# Tuning an antibody against a DUF465 protein

The starting design is an antibody Fv, made of VH and VL chains, that sits against the helices of a DUF465 domain-containing protein from Gammaproteobacteria. Every structure and binding effect here is computed by a prediction model, and none is measured.

Target: MSTAAAALNINPLFLRHDLMIELGRLDMVIEDARSRQQTPQNELVVQLETRRARINEALSRLPA

Starting design: VH: EVQLVQSGAEVKKPGSSVKVSCKASGYTLKAYYTSWVRQAPGQGLEWMGVILPLIFVINYAQKFQGRVTITADESTSTAYMELSSLRSEDTAVYYCARARKAFSLDFAYWGQGTLVTVSS VL: NFMLTQPHSVSESPGKTVTISCTRSSGSIGSDSVQWYQQRPGSAPTTVIYEDNKRPSGVPDRFSGSIDSSSNSASLTISGLKTEDEADYYCQSADEYKVVVVFGGGTKLTVL

This is the structural model for those sequences.
């Protein structure tokens, strides 16, 4: 039995909602950064993609 | 209710370090941005850095890069700010503050402040 | 990497209206949320406006926030001034994706 939501001590529906909204915002920001296609922008895109991956991992640990 | 309770006032010598604690209650520490903000006597608010443990975000203001370390211990629900190589201009009240939402960078809840005095 | 500039001080009589400006040096003021904090002597700051124009519960509706794209600024407006409004006021914004927070220099409000 998973206790991930109990371990977080927060309402998992509110956290899931916030994580999903941030994923959508990150997707838009990453697309905008890629469309500008400059060498310094690659570093920002990598940081943003890493953040997206971490949010997806956090989502996967919340109960369905 | 959300509360942030900080450690007590400190008096430090130049060149030493200080570590201020911020005990969080009423919420899950790792799910929100926690920032550290300081205020020298008679001066304005100065952001030092932030942590969001859930997704491993830590960032520091450029002025403090290399001297500040922000950490969080979820088992004790406590955030920490450590400032090294102290000098007299580091005399200030140090605040921890929590964001309103998981990904906002605002300061909805503030600790009571910790006075750190660096005597020359 | 932008700055927020506020007047150093403003003063006005009880019952009147004051506006405190917060001008952004680069990039659009509308790109990132603006918050306003009130700080009384000896106390931690408290939020009076978040997300440009929203009030937290318990903040009177005589506090309002606005954005002006043409001057690239945010404003805190306090109507029906009371002596208890005498405090320091700070605007704040951030780049949420670079995770960088910026405060204005603060404005001391004197109520006659």
């Amino acid at each position: 039995m998973s206790t991930a939501a109990a371990a977080l001590n927060i309402n998992p529906l509110f956290l899931r909602h916030d994580l999903m909204i941030e994923l959508g915002r990150l997707d838009m920001v990453i697309e905008d950064a890629r469309s500008r296609q400059q060498t310094p922008q690659n570093e920002l895109v990598v940081q943003l993609e890493t953040r997206r991956a971490r949010i997806n991992e956090a989502l996967s640990r919340l109960p369905a | 209710e959300v509360q942030l309770v900080q450690s007590g006032a400190e008096v430090k010598k130049p060149g030493s370090s200080v570590k201020v604690s911020c005990k969080a209650s009423g919420y899950t520490l790792k799910a929100y941005y926690t920032s550290w903000v300081r205020q020298a006597p008679g001066q304005g608010l100065e952001w030092m850095g932030v942590i969001l443990p859930l997704i491993f975000v830590i960032n520091y203001a450029q002025k403090f890069q290399g001297r500040v370390t922000i950490t969080a211990d979820e088992s004790t629900s406590t955030a920490y700010m450590e400032l090294s190589s102290l000098r007299s201009e580091d005399t200030a009240v140090y605040y921890c503050a929590r964001a309103r939402k998981a990904f906002s960078l605002d300061f909805a809840y503030w600790g009571q402040g910790t006075l750190v005095t660096v005597s020359s | 990497n932008f700055m927020l500039t506020q007047p150093h001080s403003v003063s006005e009589s009880p019952g009147k209206t004051v506006t405190i400006s917060c001008t952004r040096s680069s990039g659009s003021i509308g790109s990132d949320s603006v918050q306003w904090y009130q700080q009384r002597p000896g106390s931690a700051p408290t939020t009076v406006i978040y997300e440009d124009n929203k009030r937290p519960s318990g903040v009177p509706d005589r506090f309002s926030g606005s954005i002006d794209s043409s001057s690239n600024s945010a404003s805190l407006t306090i109507s029906g001034l009371k002596t208890e409004d005498e405090a320091d006021y700070y605007c704040q914004s951030a780049d949420e994706y670079k995770v960088v927070v910026v405060f204005g220099g603060g404005t001391k409000l004197t109520v006659l």

Residues are numbered sequentially along each chain. In CDR-H2, VH Leu54 rests on target Leu15 and Ala58, while VH Ile55 and Phe56 gather around target Arg54. In CDR-H3, VH Phe103 lies against target Asp18, Leu19, Glu22 and Ile55. VL Tyr97 in CDR-L3 covers a patch around target Val29, and VH Thr28 in CDR-H1 reaches target Leu8 and Ile10. This design is the current lead until a variant outranks it.

## Round 1

Q: What does VH L54Y do in CDR-H2?

A: It is predicted to weaken binding. VH Leu54 fits against target Leu15 and Ala58, a nonpolar spot that may lack room for a tyrosine ring. The variant has no reliable pose, so crowding is only an inference.

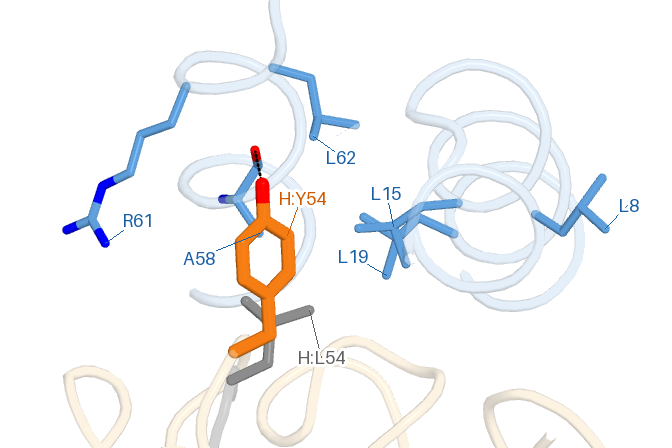
VH L54Y near target Leu15 and Ala58, with the old side chain gray, the new one orange and target residues blue. Only one of the repeated predictions is pictured each time, with dashes for its possible hydrogen bonds; the text follows the consensus of the predictions, so the two can differ.

## Round 2

Q: How does VH T28Q/I55E fare?

A: Predicted binding weakens. VH Thr28 hydrogen-bonds to the backbone of target Leu8, and VH Ile55 nestles among target Arg51, Arg54 and Ile55. Glutamate might seem a match for those arginines, but it gives up nonpolar surface. The new contacts are uncertain, and neither change can be blamed alone.

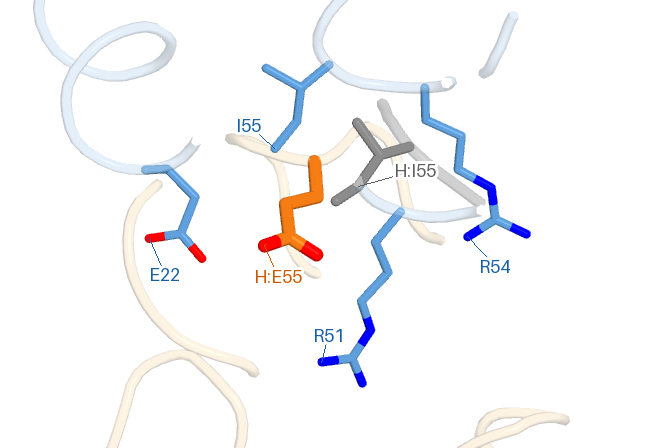
VH I55E among target Arg51, Arg54 and Ile55.

## Round 3

Q: What about VH K30I/F103W?

A: The pair is predicted to weaken binding. VH Lys30 in CDR-H1 has no stable target partner, whereas VH Phe103 is closely engaged around target Leu19 and Ile55. That makes the bulkier tryptophan the likelier cause, though the variant cannot be placed well enough to check.

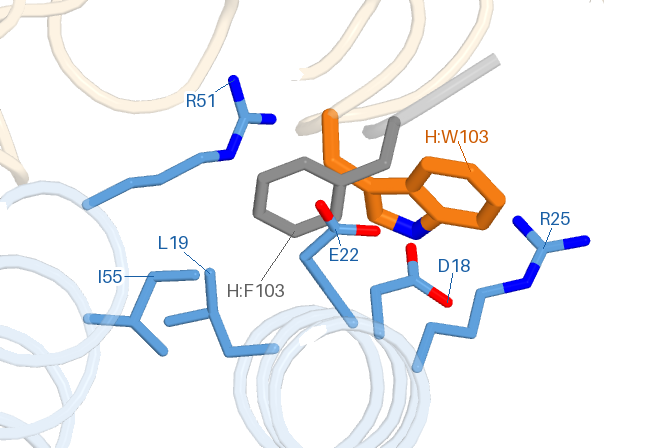
VH F103W beside target Asp18, Leu19, Glu22 and Ile55.

## Round 4

Q: What happens with VH I55D alone?

A: Binding is expected to weaken. Aspartate is short and charged, so it probably cannot reproduce isoleucine's packing against target Ile55 and the two neighboring arginines. No dependable pose emerges, but opposite charge alone appears insufficient here.

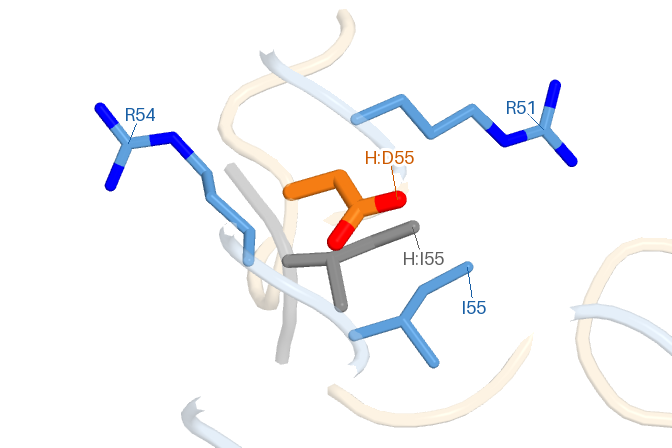
VH I55D with target Arg51, Arg54 and Ile55.

## Round 5

Q: How does VL V99D play out in CDR-L3?

A: Predicted binding is about the same, and the current lead stays. VL Val99 only grazes target Arg51, so there may be little to lose. Aspartate's placement is unresolved, leaving no evidence of a salt bridge.

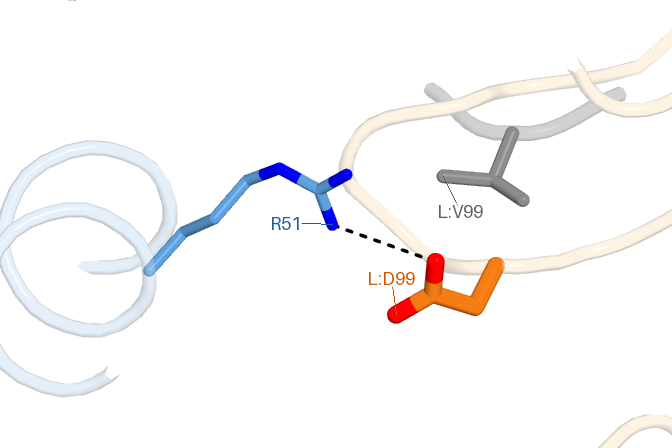
VL V99D next to target Arg51.

## Round 6

Q: What comes of VH I55Y with VL Y97N/V99N?

A: Together they are predicted to weaken binding. In the current lead, VL Tyr97 hydrogen-bonds to target Arg25 and covers target Leu26, Val29 and Leu48, while VL Val99 makes little contact. A small, polar asparagine could leave that patch exposed, and tyrosine could crowd the VH Ile55 site. Without a trustworthy pose, both remain guesses.

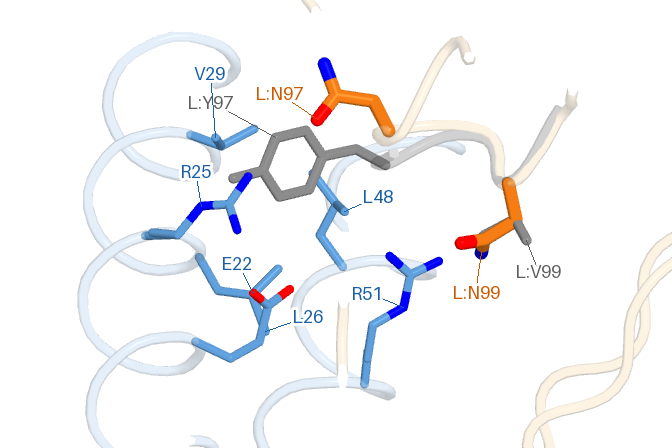
VL Y97N/V99N laid onto the current lead's pose, near target Arg25, Val29, Leu48 and Arg51.

## Round 7

Q: What does VH T28I with VL E96S do?

A: Modelled binding holds about level, so neither change is kept. VH Ile28 trades threonine's hydrogen bond for packing against target Leu8 and Asn9. In CDR-L3, VL Glu96 only brushes target Arg25 and Arg51, and its serine replacement makes a backbone hydrogen bond to the latter. These exchanges may be minor, or they may cancel.

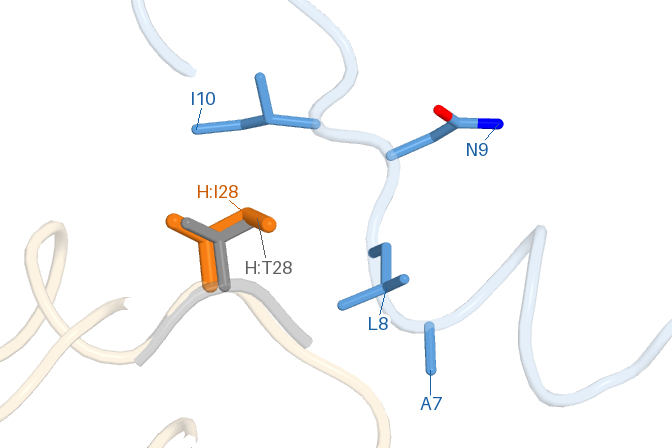
VH T28I alongside target Leu8, Asn9 and Ile10.

## Round 8

Q: And VH T28F/F56W with VL Y97Q?

A: Predicted binding is essentially unchanged, and the current lead stands. VH Phe28 leans on target Leu8 and Ile10 without threonine's hydrogen bond, and VH Trp56 meets target Arg54 just as phenylalanine does. VL Gln97 keeps target Val29 and the backbone bond to target Arg51 but sheds tyrosine's other contacts. That ring may be dispensable, unless the VH changes compensate.

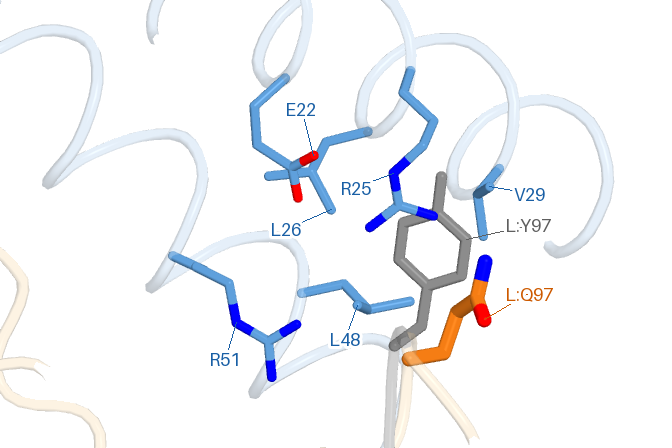
VL Y97Q near target Arg25, Val29, Leu48 and Arg51.

## Round 9

Q: What is the effect of VH I55R/F103R?

A: It is predicted to weaken binding. Both original side chains are hydrophobic and touch target Ile55. Arginines would bring charge into that shared patch, with VH Arg55 also close to target Arg51 and Arg54. This is a plausible cost, although the variant's pose is uncertain.

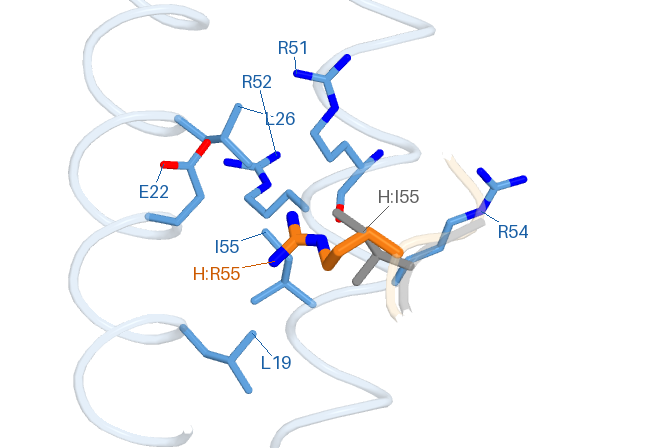
VH I55R laid onto the current lead's pose, among target Arg51, Arg54 and Ile55.

## Round 10

Q: How does VH T28H/I55W compare?

A: Computed binding weakens, and no clear pose emerges. Other replacements for VH Thr28 appear tolerated in rounds 7 and 8, whereas every variant lacking VH Ile55 falls behind. Suspicion therefore rests on tryptophan, which may be too large for the space beside target Ile55.

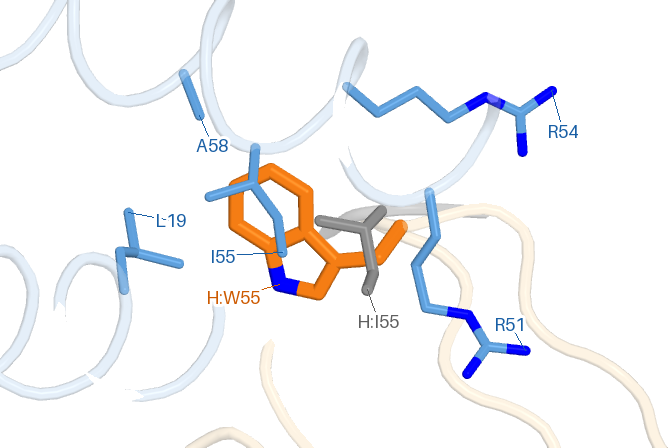
VH I55W beside target Arg51, Arg54, Ile55 and Ala58.

## Round 11

Q: What does VH F56R do in CDR-H2?

A: It is predicted to strengthen binding, and the variant becomes the current lead. Arginine preserves phenylalanine's packing and backbone hydrogen bond with target Arg54 and adds a salt bridge to target Glu57. That pairing seems to outweigh the cost of bringing two arginines close together.

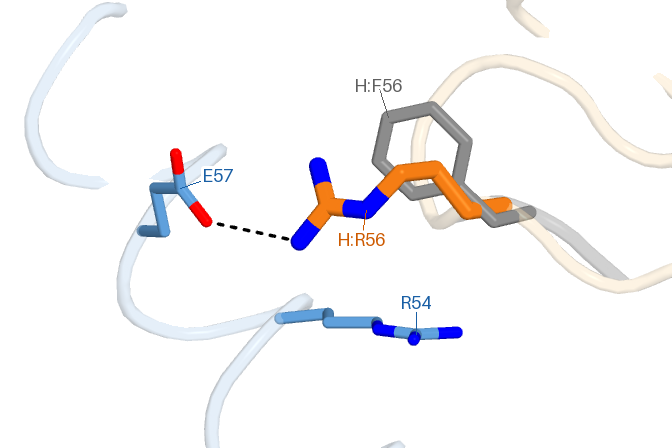
VH F56R with target Arg54 and Glu57.

## Round 12

Q: How does VH L54Y fare with VH Arg56 in place?

A: It is predicted to weaken binding sharply. VH Leu54 still sits on target Leu15 and Ala58, and the tyrosine variant again cannot be placed reliably. A loss in both backgrounds suggests that this site prefers a smaller, nonpolar side chain.

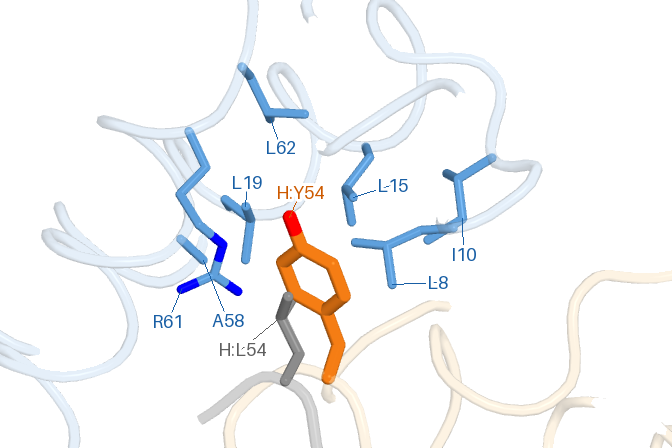
VH L54Y near target Leu15, Leu19 and Ala58.

## Round 13

Q: What about VL E96N?

A: Expected binding stays about the same, so the change is not kept. In the current lead, VL Glu96 now forms a salt bridge with target Arg25. Asparagine gives this up and makes a backbone hydrogen bond to target Arg51, suggesting that the negative charge is optional.

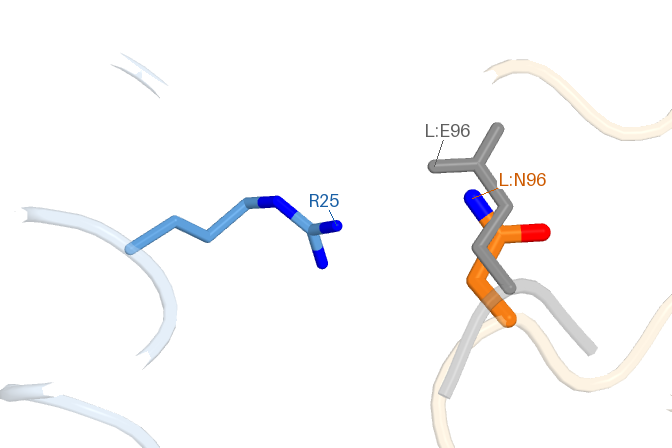
VL E96N next to target Arg25.

## Round 14

Q: What happens with VL E96S/V99I?

A: Predicted binding strengthens, and both changes join the current lead. VL Ser96 loses the salt bridge and only skims target Arg25 and Arg51. VL Ile99 settles against target Arg51, which valine scarcely reaches. The extra carbon may improve the fit, but no variant tests V99I alone.

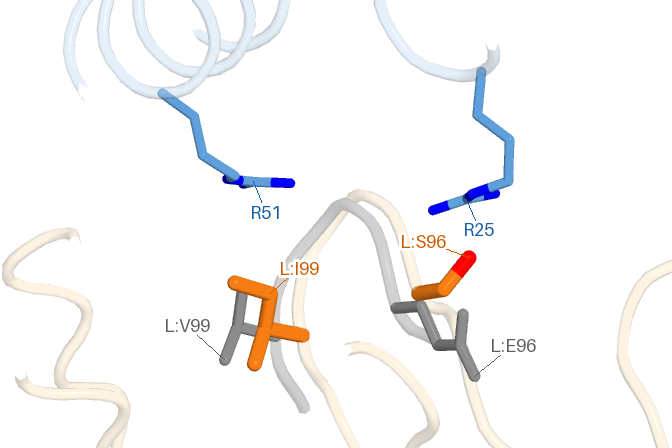
VL E96S/V99I with target Arg25 and Arg51.

## Round 15

Q: What follows from VL I99K?

A: Modelled binding weakens greatly. Lysine replaces a side chain that lies against target Arg51, so lost packing and repulsion between positive charges are both plausible. There is no reliable pose to confirm either.

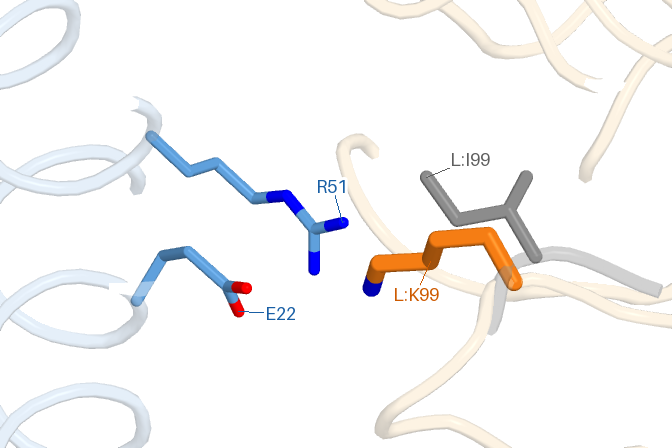
VL I99K near target Glu22 and Arg51.

## Round 16

Q: How does VH A31N play out in CDR-H1?

A: It is predicted to strengthen binding and is carried forward. Alanine's faint contact with target Ile10 gives way to a faint one between asparagine and target Leu15. Meanwhile, VH Thr28 loses a hydrogen bond to the backbone of target Asn9, and VH Lys30 loses its packing against target Leu8. These contacts do not explain the gain.

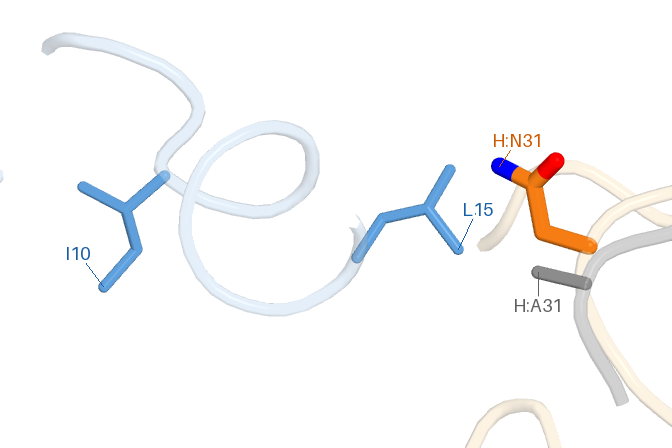
VH A31N beside target Ile10 and Leu15.

## Round 17

Q: What does VH K101R/F107L with VL Y97I do?

A: The combination is predicted to strengthen binding and becomes the current lead. In CDR-H3, VH Arg101 forms a salt bridge with target Asp18, which lysine hardly touches. VH position 107 makes no lasting target contact before or after.

VL Ile97 drops tyrosine's packing against target Arg25 and picks up target Leu44, while keeping target Val29, Leu48 and the backbone bond to Arg51. Next door, VL Ser96 gains a backbone hydrogen bond to target Arg25. The charge pairing and the nonpolar fit could both help, but their shares cannot be separated.

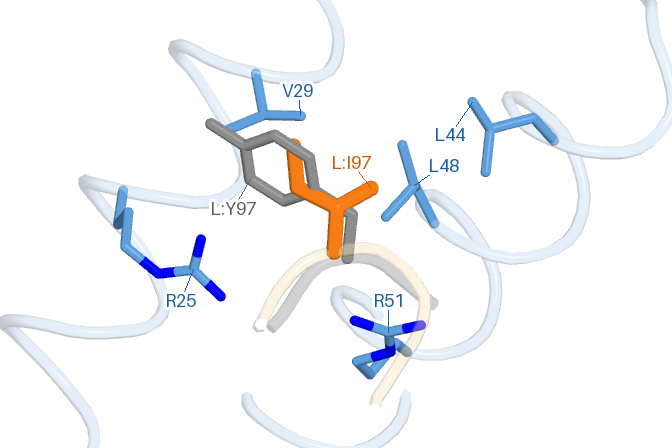
VL Y97I among target Arg25, Val29, Leu44, Leu48 and Arg51.

## The resulting design

The round 17 variant is the best of the series. It carries VH A31N/F56R/K101R/F107L and VL E96S/Y97I/V99I, and its predicted binding ranks far above that of the start. Confidence in its modelled interface is moderate.

Final design: VH: EVQLVQSGAEVKKPGSSVKVSCKASGYTLKNYYTSWVRQAPGQGLEWMGVILPLIRVINYAQKFQGRVTITADESTSTAYMELSSLRSEDTAVYYCARARRAFSLDLAYWGQGTLVTVSS VL: NFMLTQPHSVSESPGKTVTISCTRSSGSIGSDSVQWYQQRPGSAPTTVIYEDNKRPSGVPDRFSGSIDSSSNSASLTISGLKTEDEADYYCQSADSIKIVVVFGGGTKLTVL

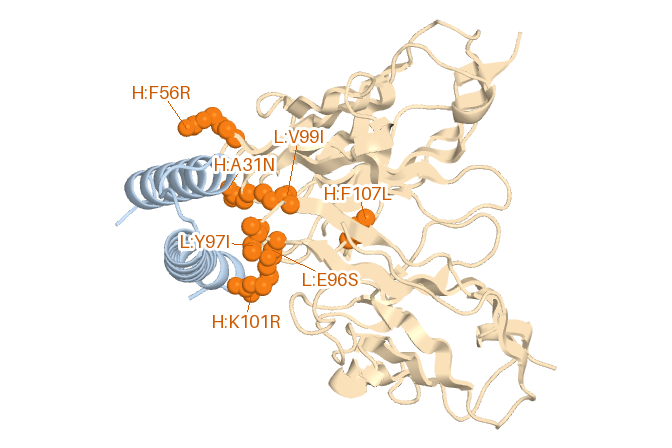
The whole final complex, with the target pale blue, the binder pale orange and side chains that differ from the start as orange spheres.

## What this target wants from a binder

The predictions favor a hydrophobic center: VH Leu54 against target Ala58, VH Ile55 among target Arg51, Arg54 and Ile55, and VH Phe103 around target Leu19 and Ile55. Every variant that alters one of these ranks lower, although VH Phe103 is only ever changed alongside another residue.

Around that center, they favor arginines that reach the target's acidic residues. VH Arg56 pairs with target Glu57 and is supported by a single change, while VH Arg101 pairs with target Asp18 and arrives as part of a group. VH Asn31, which rests on target Leu15 in the final model, is also preferred, for unclear reasons.

In CDR-L3, the favored combination puts branched, nonpolar VL Ile97 on target Val29, Leu44 and Leu48, and VL Ile99 on target Arg51. Small, polar VL Ser96 hydrogen-bonds to target Arg25.

The predictions argue against tyrosine at VH 54, charged or large aromatic residues at VH 55 and lysine at VL 99, and more tentatively against tryptophan or arginine at VH 103. They also show no gain from adding acidic residues near target Arg51 and Arg54, which the favored design engages through side-chain packing and backbone hydrogen bonds.